# Substitutions in a minibinder against a Bartonella invasion associated locus B family protein

Target sequence: MMKRQNILMKIFFVFALLCKSESFANENSNIYTVQPPHLSIPKGEPGETRRIIMQFYHWTLICDETQKFKQGICNVTQTVHDHDDNTIFSWSLVATKNGQAIMLFRTLPNADINVPIRVFMEGVKKPILIDYTQCNETVCLAQSPVGPILSKQIEKDKKVRISYKIKEGKIFSFIVPFKGLRAALNSLQR

Starting binder: MLSDKITPAAIKAYLEDFINGSGNDDIKEFLKFRLEIQEEELKKQGKKLTKKEAMKFMKSLFF

Backbone model:
Amino acid sequence: MMKRQNILMKIFFVFALLCKSESFANENSNIYTVQPPHLSIPKGEPGETRRIIMQFYHWTLICDETQKFKQGICNVTQTVHDHDDNTIFSWSLVATKNGQAIMLFRTLPNADINVPIRVFMEGVKKPILIDYTQCNETVCLAQSPVGPILSKQIEKDKKVRISYKIKEGKIFSFIVPFKGLRAALNSLQR
Amino acid sequence: MLSDKITPAAIKAYLEDFINGSGNDDIKEFLKFRLEIQEEELKKQGKKLTKKEAMKFMKSLFF
Repeated sequence: MMKRQNILMKIFFVFALLCKSESFANENSNIYTVQPPHLSIPKGEPGETRRIIMQFYHWTLICDETQKFKQGICNVTQTVHDHDDNTIFSWSLVATKNGQAIMLFRTLPNADINVPIRVFMEGVKKPILIDYTQCNETVCLAQSPVGPILSKQIEKDKKVRISYKIKEGKIFSFIVPFKGLRAALNSLQR
Repeated sequence: MLSDKITPAAIKAYLEDFINGSGNDDIKEFLKFRLEIQEEELKKQGKKLTKKEAMKFMKSLFF
């Protein structure tokens, strides 16, 4: 009886240590997750108001169509959630009339707009600094053109680290992958 | 925050003012299109641009 109890306690102890080690590593490295956005307009026929959503790894293609705008408008979006499943950041690629893309950044409305958004890239000494344009009660907006450095990161399916500060002093910092973005953009080329 | 007593026209003016300060012309055009889409959906549903619907639109700007 005692020997079997001691053996079970040893097995349980080793299993608990392995579970705790994995959980601790995840807590240190992955408190933010990339998730698809939850927006829907009722499914409709072509030529009606509808939203089409397609997933490309970590990027979501969102296309809106209406009777007035039969060609529709698309954007490619990535959102970031904290461990409580709150959306704390998103960014999207918006096409321009001249064919150059612009990144639209969205943060919590209580962002400290005196501190630019920072985008850190592997092998690049200085981060890209992105100024806010405007805030309302639900979101702060910022924009940046997709320049040659970001284009190379996208082409190579790199990851970047993004950070922004809120007025309370907290800094959000998270790693986001470009994997999927090129495929989503290629689906729009034709 | 918008007052519950505000007319749909005043709510639209508020949203357009926010969009006009949002960025360059390309970003403004993108966001104006998103507002037009929301308005067409509201018309299809027989709904007006109320404070509640404006809050839904502004939350949708996160995506």

All structures and binding outcomes here come from computation, not measurement.

## F30Y, E40R and M58F

Q: Does the F30Y/E40R/M58F variant bind better or worse than the starting binder, our parent sequence?

A: Worse; predicted binding drops. In binder helix 2, Y30 gains a hydrogen bond to target N75 but loses contact with L104, while R40 forms a new salt bridge with target E48. Position 58, in helix 3, still touches target T138. No single substitution can be blamed from this variant alone.

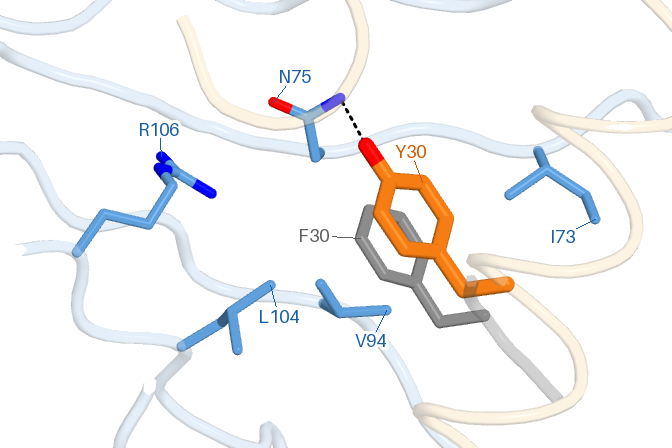
F30Y near target N75 and L104, with the old side chain gray, the new one orange and target residues blue. Throughout, dashed lines are the polar contacts of just the one model drawn; the description keeps to bonds found in a majority of the models.

## L2N, D26W and F62Y

Q: Suppose L2N, D26W and F62Y were present. Would the binder be poorer?

A: Yes, far poorer in the prediction, which yields no reliable bound structure. In the parent sequence, loop residue L2 makes no steady contact, D26 in helix 2 rests against target T96 and I102, and F62 in helix 3 meets target T87, R106, T107 and V139. Enlarging either interface residue might disturb the fit.

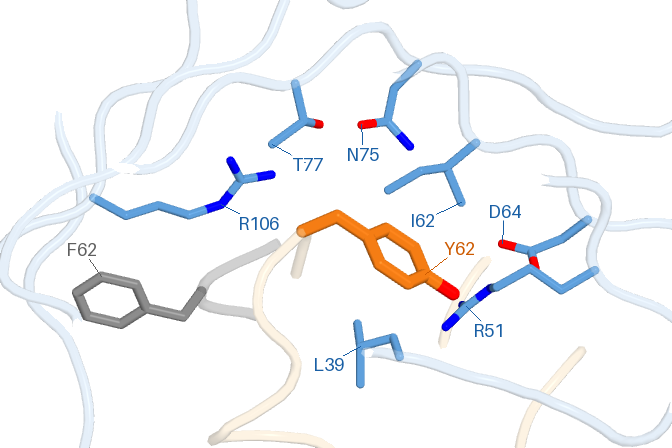
F62Y overlaid on the parent's pose, near target R51, D64 and R106.

## F30Y

Q: Is F30Y alone bad news for binding?

A: Yes, predicted binding weakens. Tyrosine keeps phenylalanine's contacts with target strand residues I73, N75, V94 and L104, and adds a hydrogen bond to N75. Burying a hydroxyl in this mostly nonpolar patch may cost more than the bond repays.

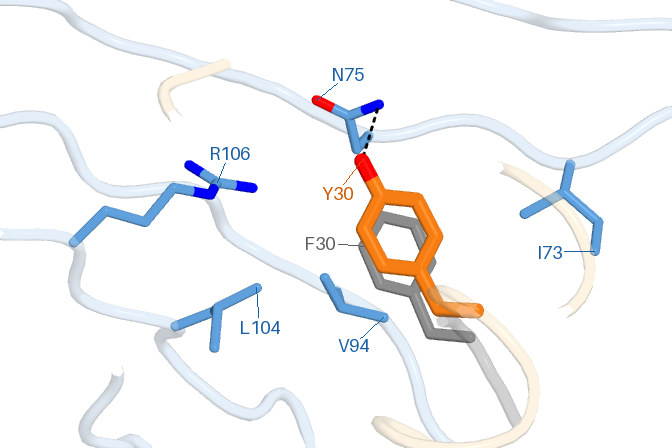
F30Y among target I73, N75, V94 and L104.

## L31M

Q: Is the L31M variant worse at binding than the parent sequence?

A: No, they are predicted to be comparable. Leucine, in helix 2, only grazes target L104 and L141, whereas methionine settles against both. Binder S22 and N24 lose backbone hydrogen bonds to the target, perhaps cancelling the gain. L31 stays.

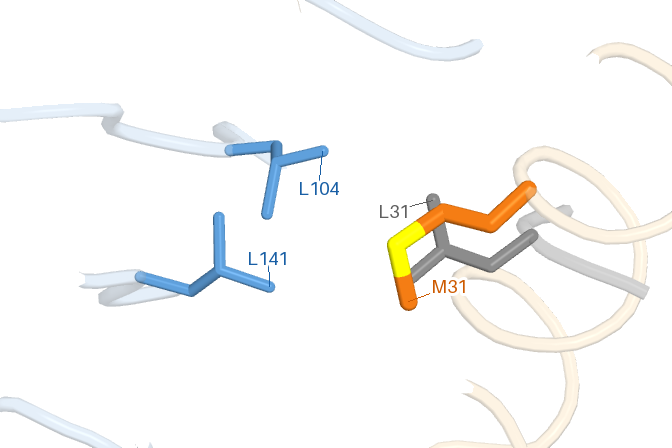
L31M beside target L104 and L141.

## F18Q

Q: I'm considering ordering F18Q. Does it bind better or worse?

A: Much worse, by prediction. F18, in helix 1, lies across target strand residues Q134, C135, N136 and L141. With glutamine, the binder cannot be placed confidently, suggesting that the large nonpolar ring is an anchor.

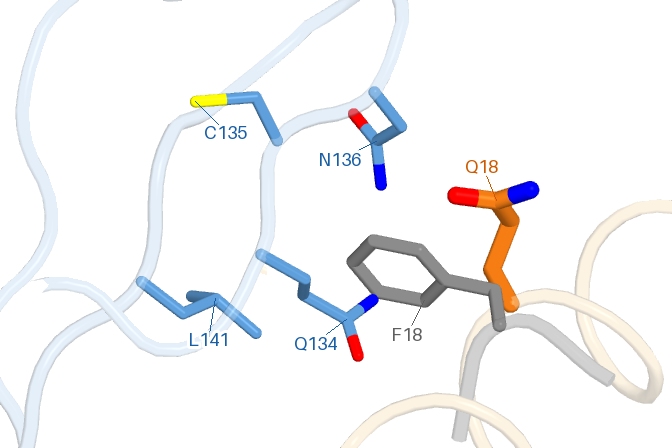
F18Q beside target Q134, C135, N136 and L141.

## F33Q

Q: Would F33Q make this a poorer binder?

A: No, it is predicted to make a better one. In helix 2, glutamine keeps the contacts with target F69 and I73 but drops the one with D64. A neutral polar side chain may suit the surroundings of that acidic residue better than a greasy ring. This variant becomes the parent sequence.

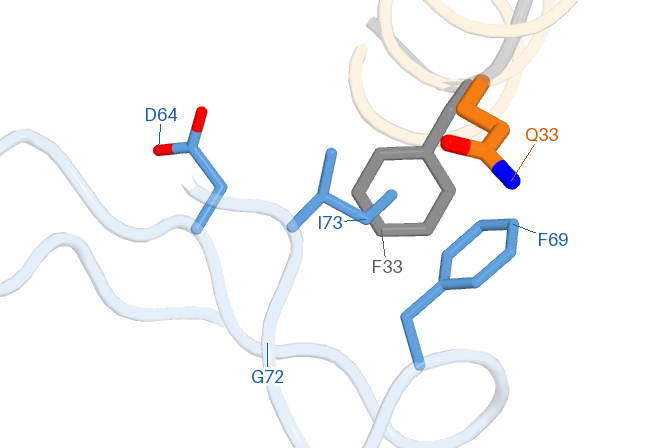
F33Q near target D64, F69 and I73.

## P8V

Q: May I ask whether P8V is bad news for binding?

A: Yes, computed binding falls. Neither residue at this helix 1 position touches the target steadily, so the contacts don't explain the loss. Proline may help start the helix.

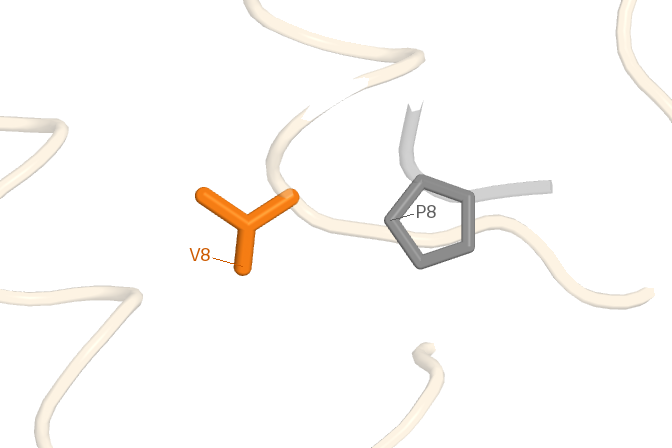
P8V with the old binder overlaid on the new pose and no target residue close enough to draw.

## F18R, E36K and E41L

Q: Is the F18R/E36K/E41L variant worse than the parent sequence?

A: Yes, predicted binding is far worse, and no dependable complex emerges. The variant removes the F18 ring and two helix 2 glutamates: E36, which forms a salt bridge with target K68, and E41, which touches target T49. Given F18Q, losing the ring is a plausible contributor.

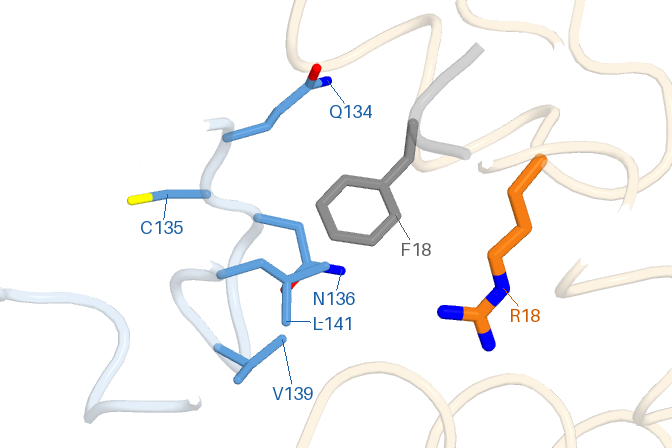
F18R overlaid on the parent's pose, near target Q134, N136 and L141.

## F30L, E36S and I37Y

Q: I'm deciding whether to order the F30L/E36S/I37Y variant. Does it bind the target better or worse than the parent sequence?

A: Worse; modelled binding declines. All three sit in helix 2. The smaller L30 no longer reaches target V94, and S36 gives up the salt bridge with target K68. Y37 gains target T49 and R51 but loses I73. The losses may outweigh the new packing, though their effects cannot be separated.

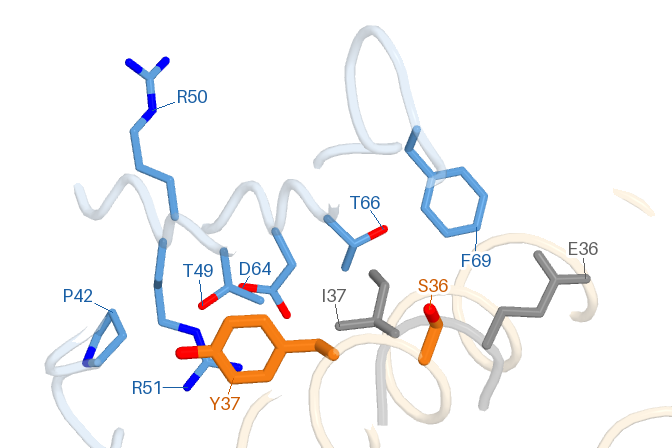
I37Y and E36S near target T49, R51, T66 and F69.

## K5N, E36F and Q45E

Q: Suppose the binder carried K5N, E36F and Q45E. Would it be poorer?

A: No, it is expected to bind better. F36 trades the salt bridge for packing against target loop residues T66, K68 and F69, and the binder shifts. A ring could suit both F69 and the hydrocarbon stem of K68. Binder positions 5 (loop) and 45 (helix 2) make no steady contact before or after, but could contribute indirectly. All three substitutions join F33Q in the parent sequence.

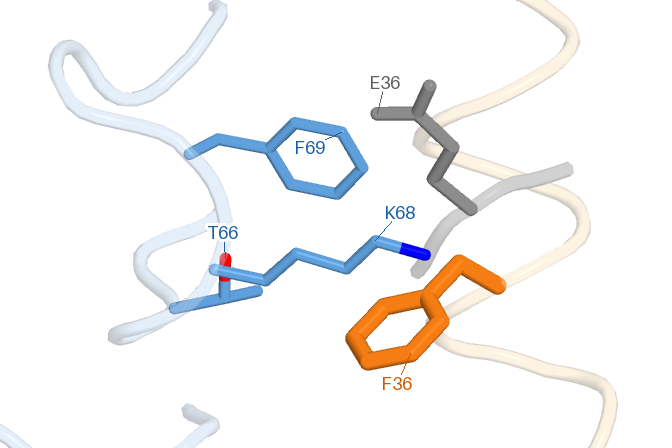
E36F beside target T66, K68 and F69.

## R34H, M58L and F63A

Q: Are R34H, M58L and F63A together bad news?

A: Yes, predicted binding falls sharply, leaving the bound arrangement uncertain. In the parent sequence, R34 in helix 2 sits near the target's similarly charged R51 and R106, M58 touches target T138, and the terminal F63 meets target T87, F89, R106, T107 and V139. Any relief of charge repulsion is apparently too small to offset the other changes.

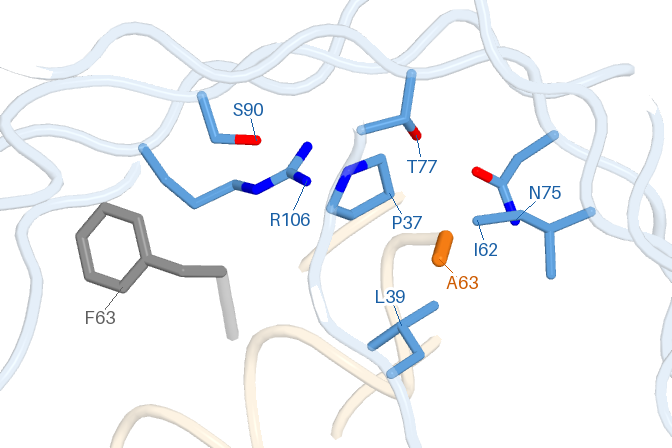
F63A overlaid on the parent's pose, near target P37, L39 and R106.

## F30Y, Q33F and F36K

Q: Does the F30Y/Q33F/F36K variant bind worse than the parent sequence?

A: Yes, far worse, as modelled. Y30 again hydrogen bonds to target N75, F33 returns to target D64, and K36 loses target T66 and K68 while bonding to Q71. The first two residues were each disfavored separately, so their penalties may add up.

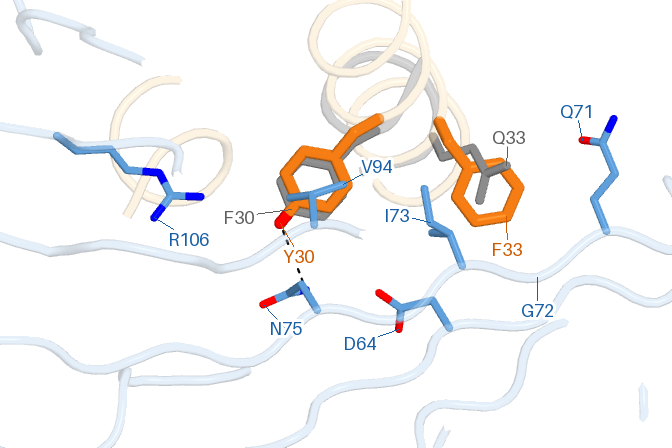
F30Y and Q33F near target D64, I73 and N75.

## F63N

Q: Before I order F63N, does it bind better or worse?

A: Neither; predicted binding is about the same. The binder's last residue leaves the patch around target F89 and R106 for loop residues P37, H38 and L39, hydrogen bonding to the H38 backbone. The tail seems able to find alternative partners. The parent sequence keeps F63.

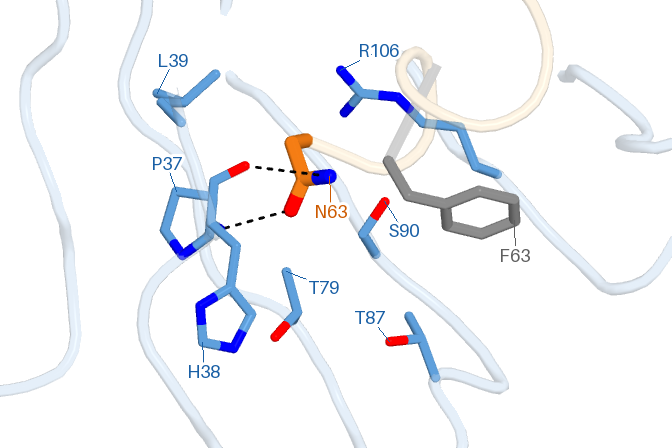
F63N near target P37, H38, L39 and R106.

## Q33K

Q: With Q33K present, would the binder be poorer?

A: Yes, it is predicted to be much poorer. Lysine touches target F69 and I73 just as glutamine does, so those contacts don't explain the drop. The positive charge may be unwelcome, or nearby rearrangements may matter: binder E29 loses target I73, while binder R34 pairs with target D64.

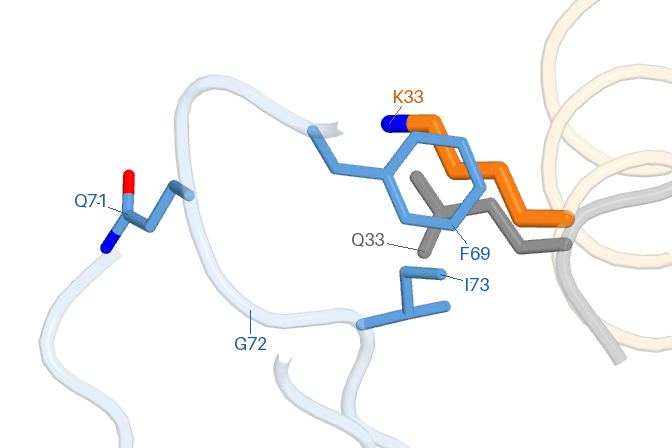
Q33K near target F69, Q71 and I73.

## F36K

Q: Is F36K by itself bad news for binding?

A: Yes, expected binding weakens. The packing against target T66, K68 and F69 disappears, lysine finds no steady partner, and binder Q33 also loses F69. Repulsion from target K68 may compound the loss of the ring.

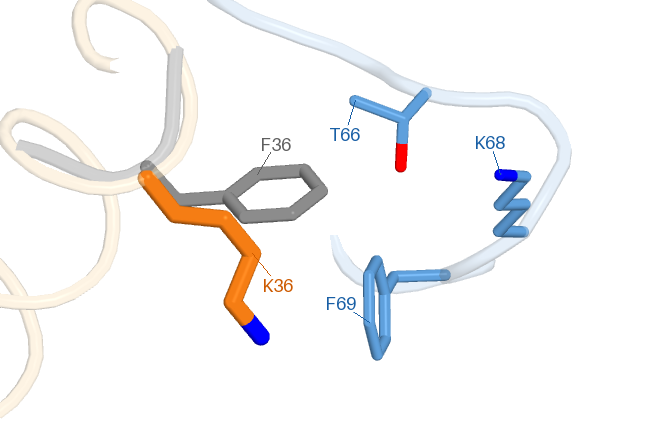
F36K near target T66, K68 and F69.

## F18Y, G23Y and M55F

Q: Is the F18Y/G23Y/M55F variant worse at binding?

A: Yes, far worse by prediction, with no trustworthy placement on the target. It adds a hydroxyl to the apparent anchor F18, a bulky ring to a loop glycine that skims target Q143, and another ring where helix 3 meets target E137 and T138. Any of these could spoil the fit.

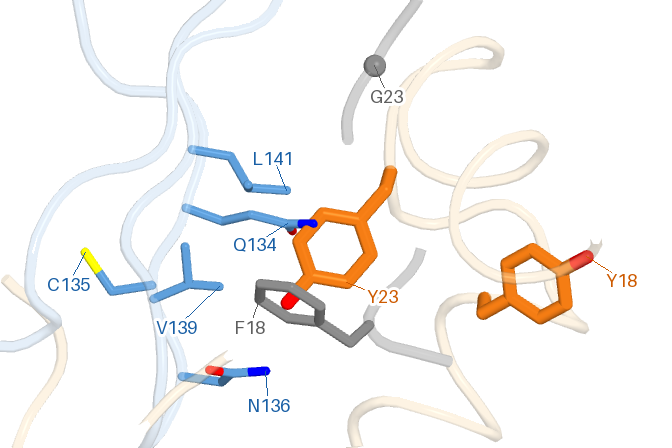
F18Y and G23Y overlaid on the parent's pose, with target Q134, N136 and L141.

## The resulting design

The best design carries K5N, F33Q, E36F and Q45E. It is predicted to bind far better than the starting binder, with a confidently modelled interface.

Final sequence: MLSDNITPAAIKAYLEDFINGSGNDDIKEFLKQRLFIQEEELKKEGKKLTKKEAMKFMKSLFF

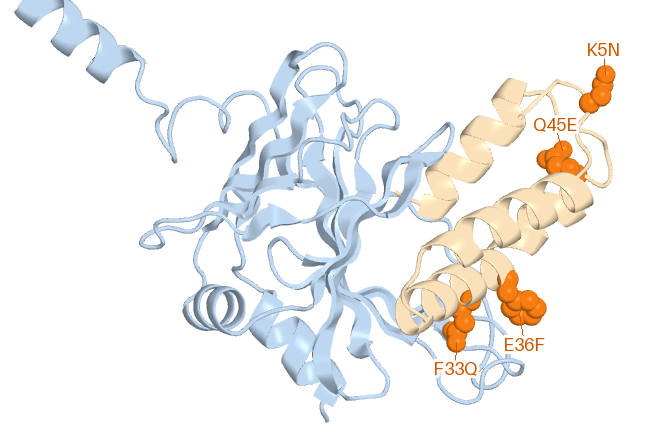
The final complex, with the target pale blue, the binder pale orange and side chains that differ from the start as orange spheres.

## What this target wants

The predictions favor phenylalanine at binder positions 18 and 30, covering the target's strands around C135 and L141, and around I73 and V94, respectively. They favor neutral glutamine over phenylalanine or lysine at 33. At 36, phenylalanine appears to suit the target's T66–F69 loop, although it arrived alongside two other substitutions. Binder M55, M58 and F62 extend the interface along target E137–V139, but none was varied alone. Position 31 tolerates methionine, and 63 tolerates asparagine.

The predictions argue against polar replacements for F18, a hydroxyl at 30, lysine at 33 or 36, and valine in place of P8, even though that proline lies outside the interface.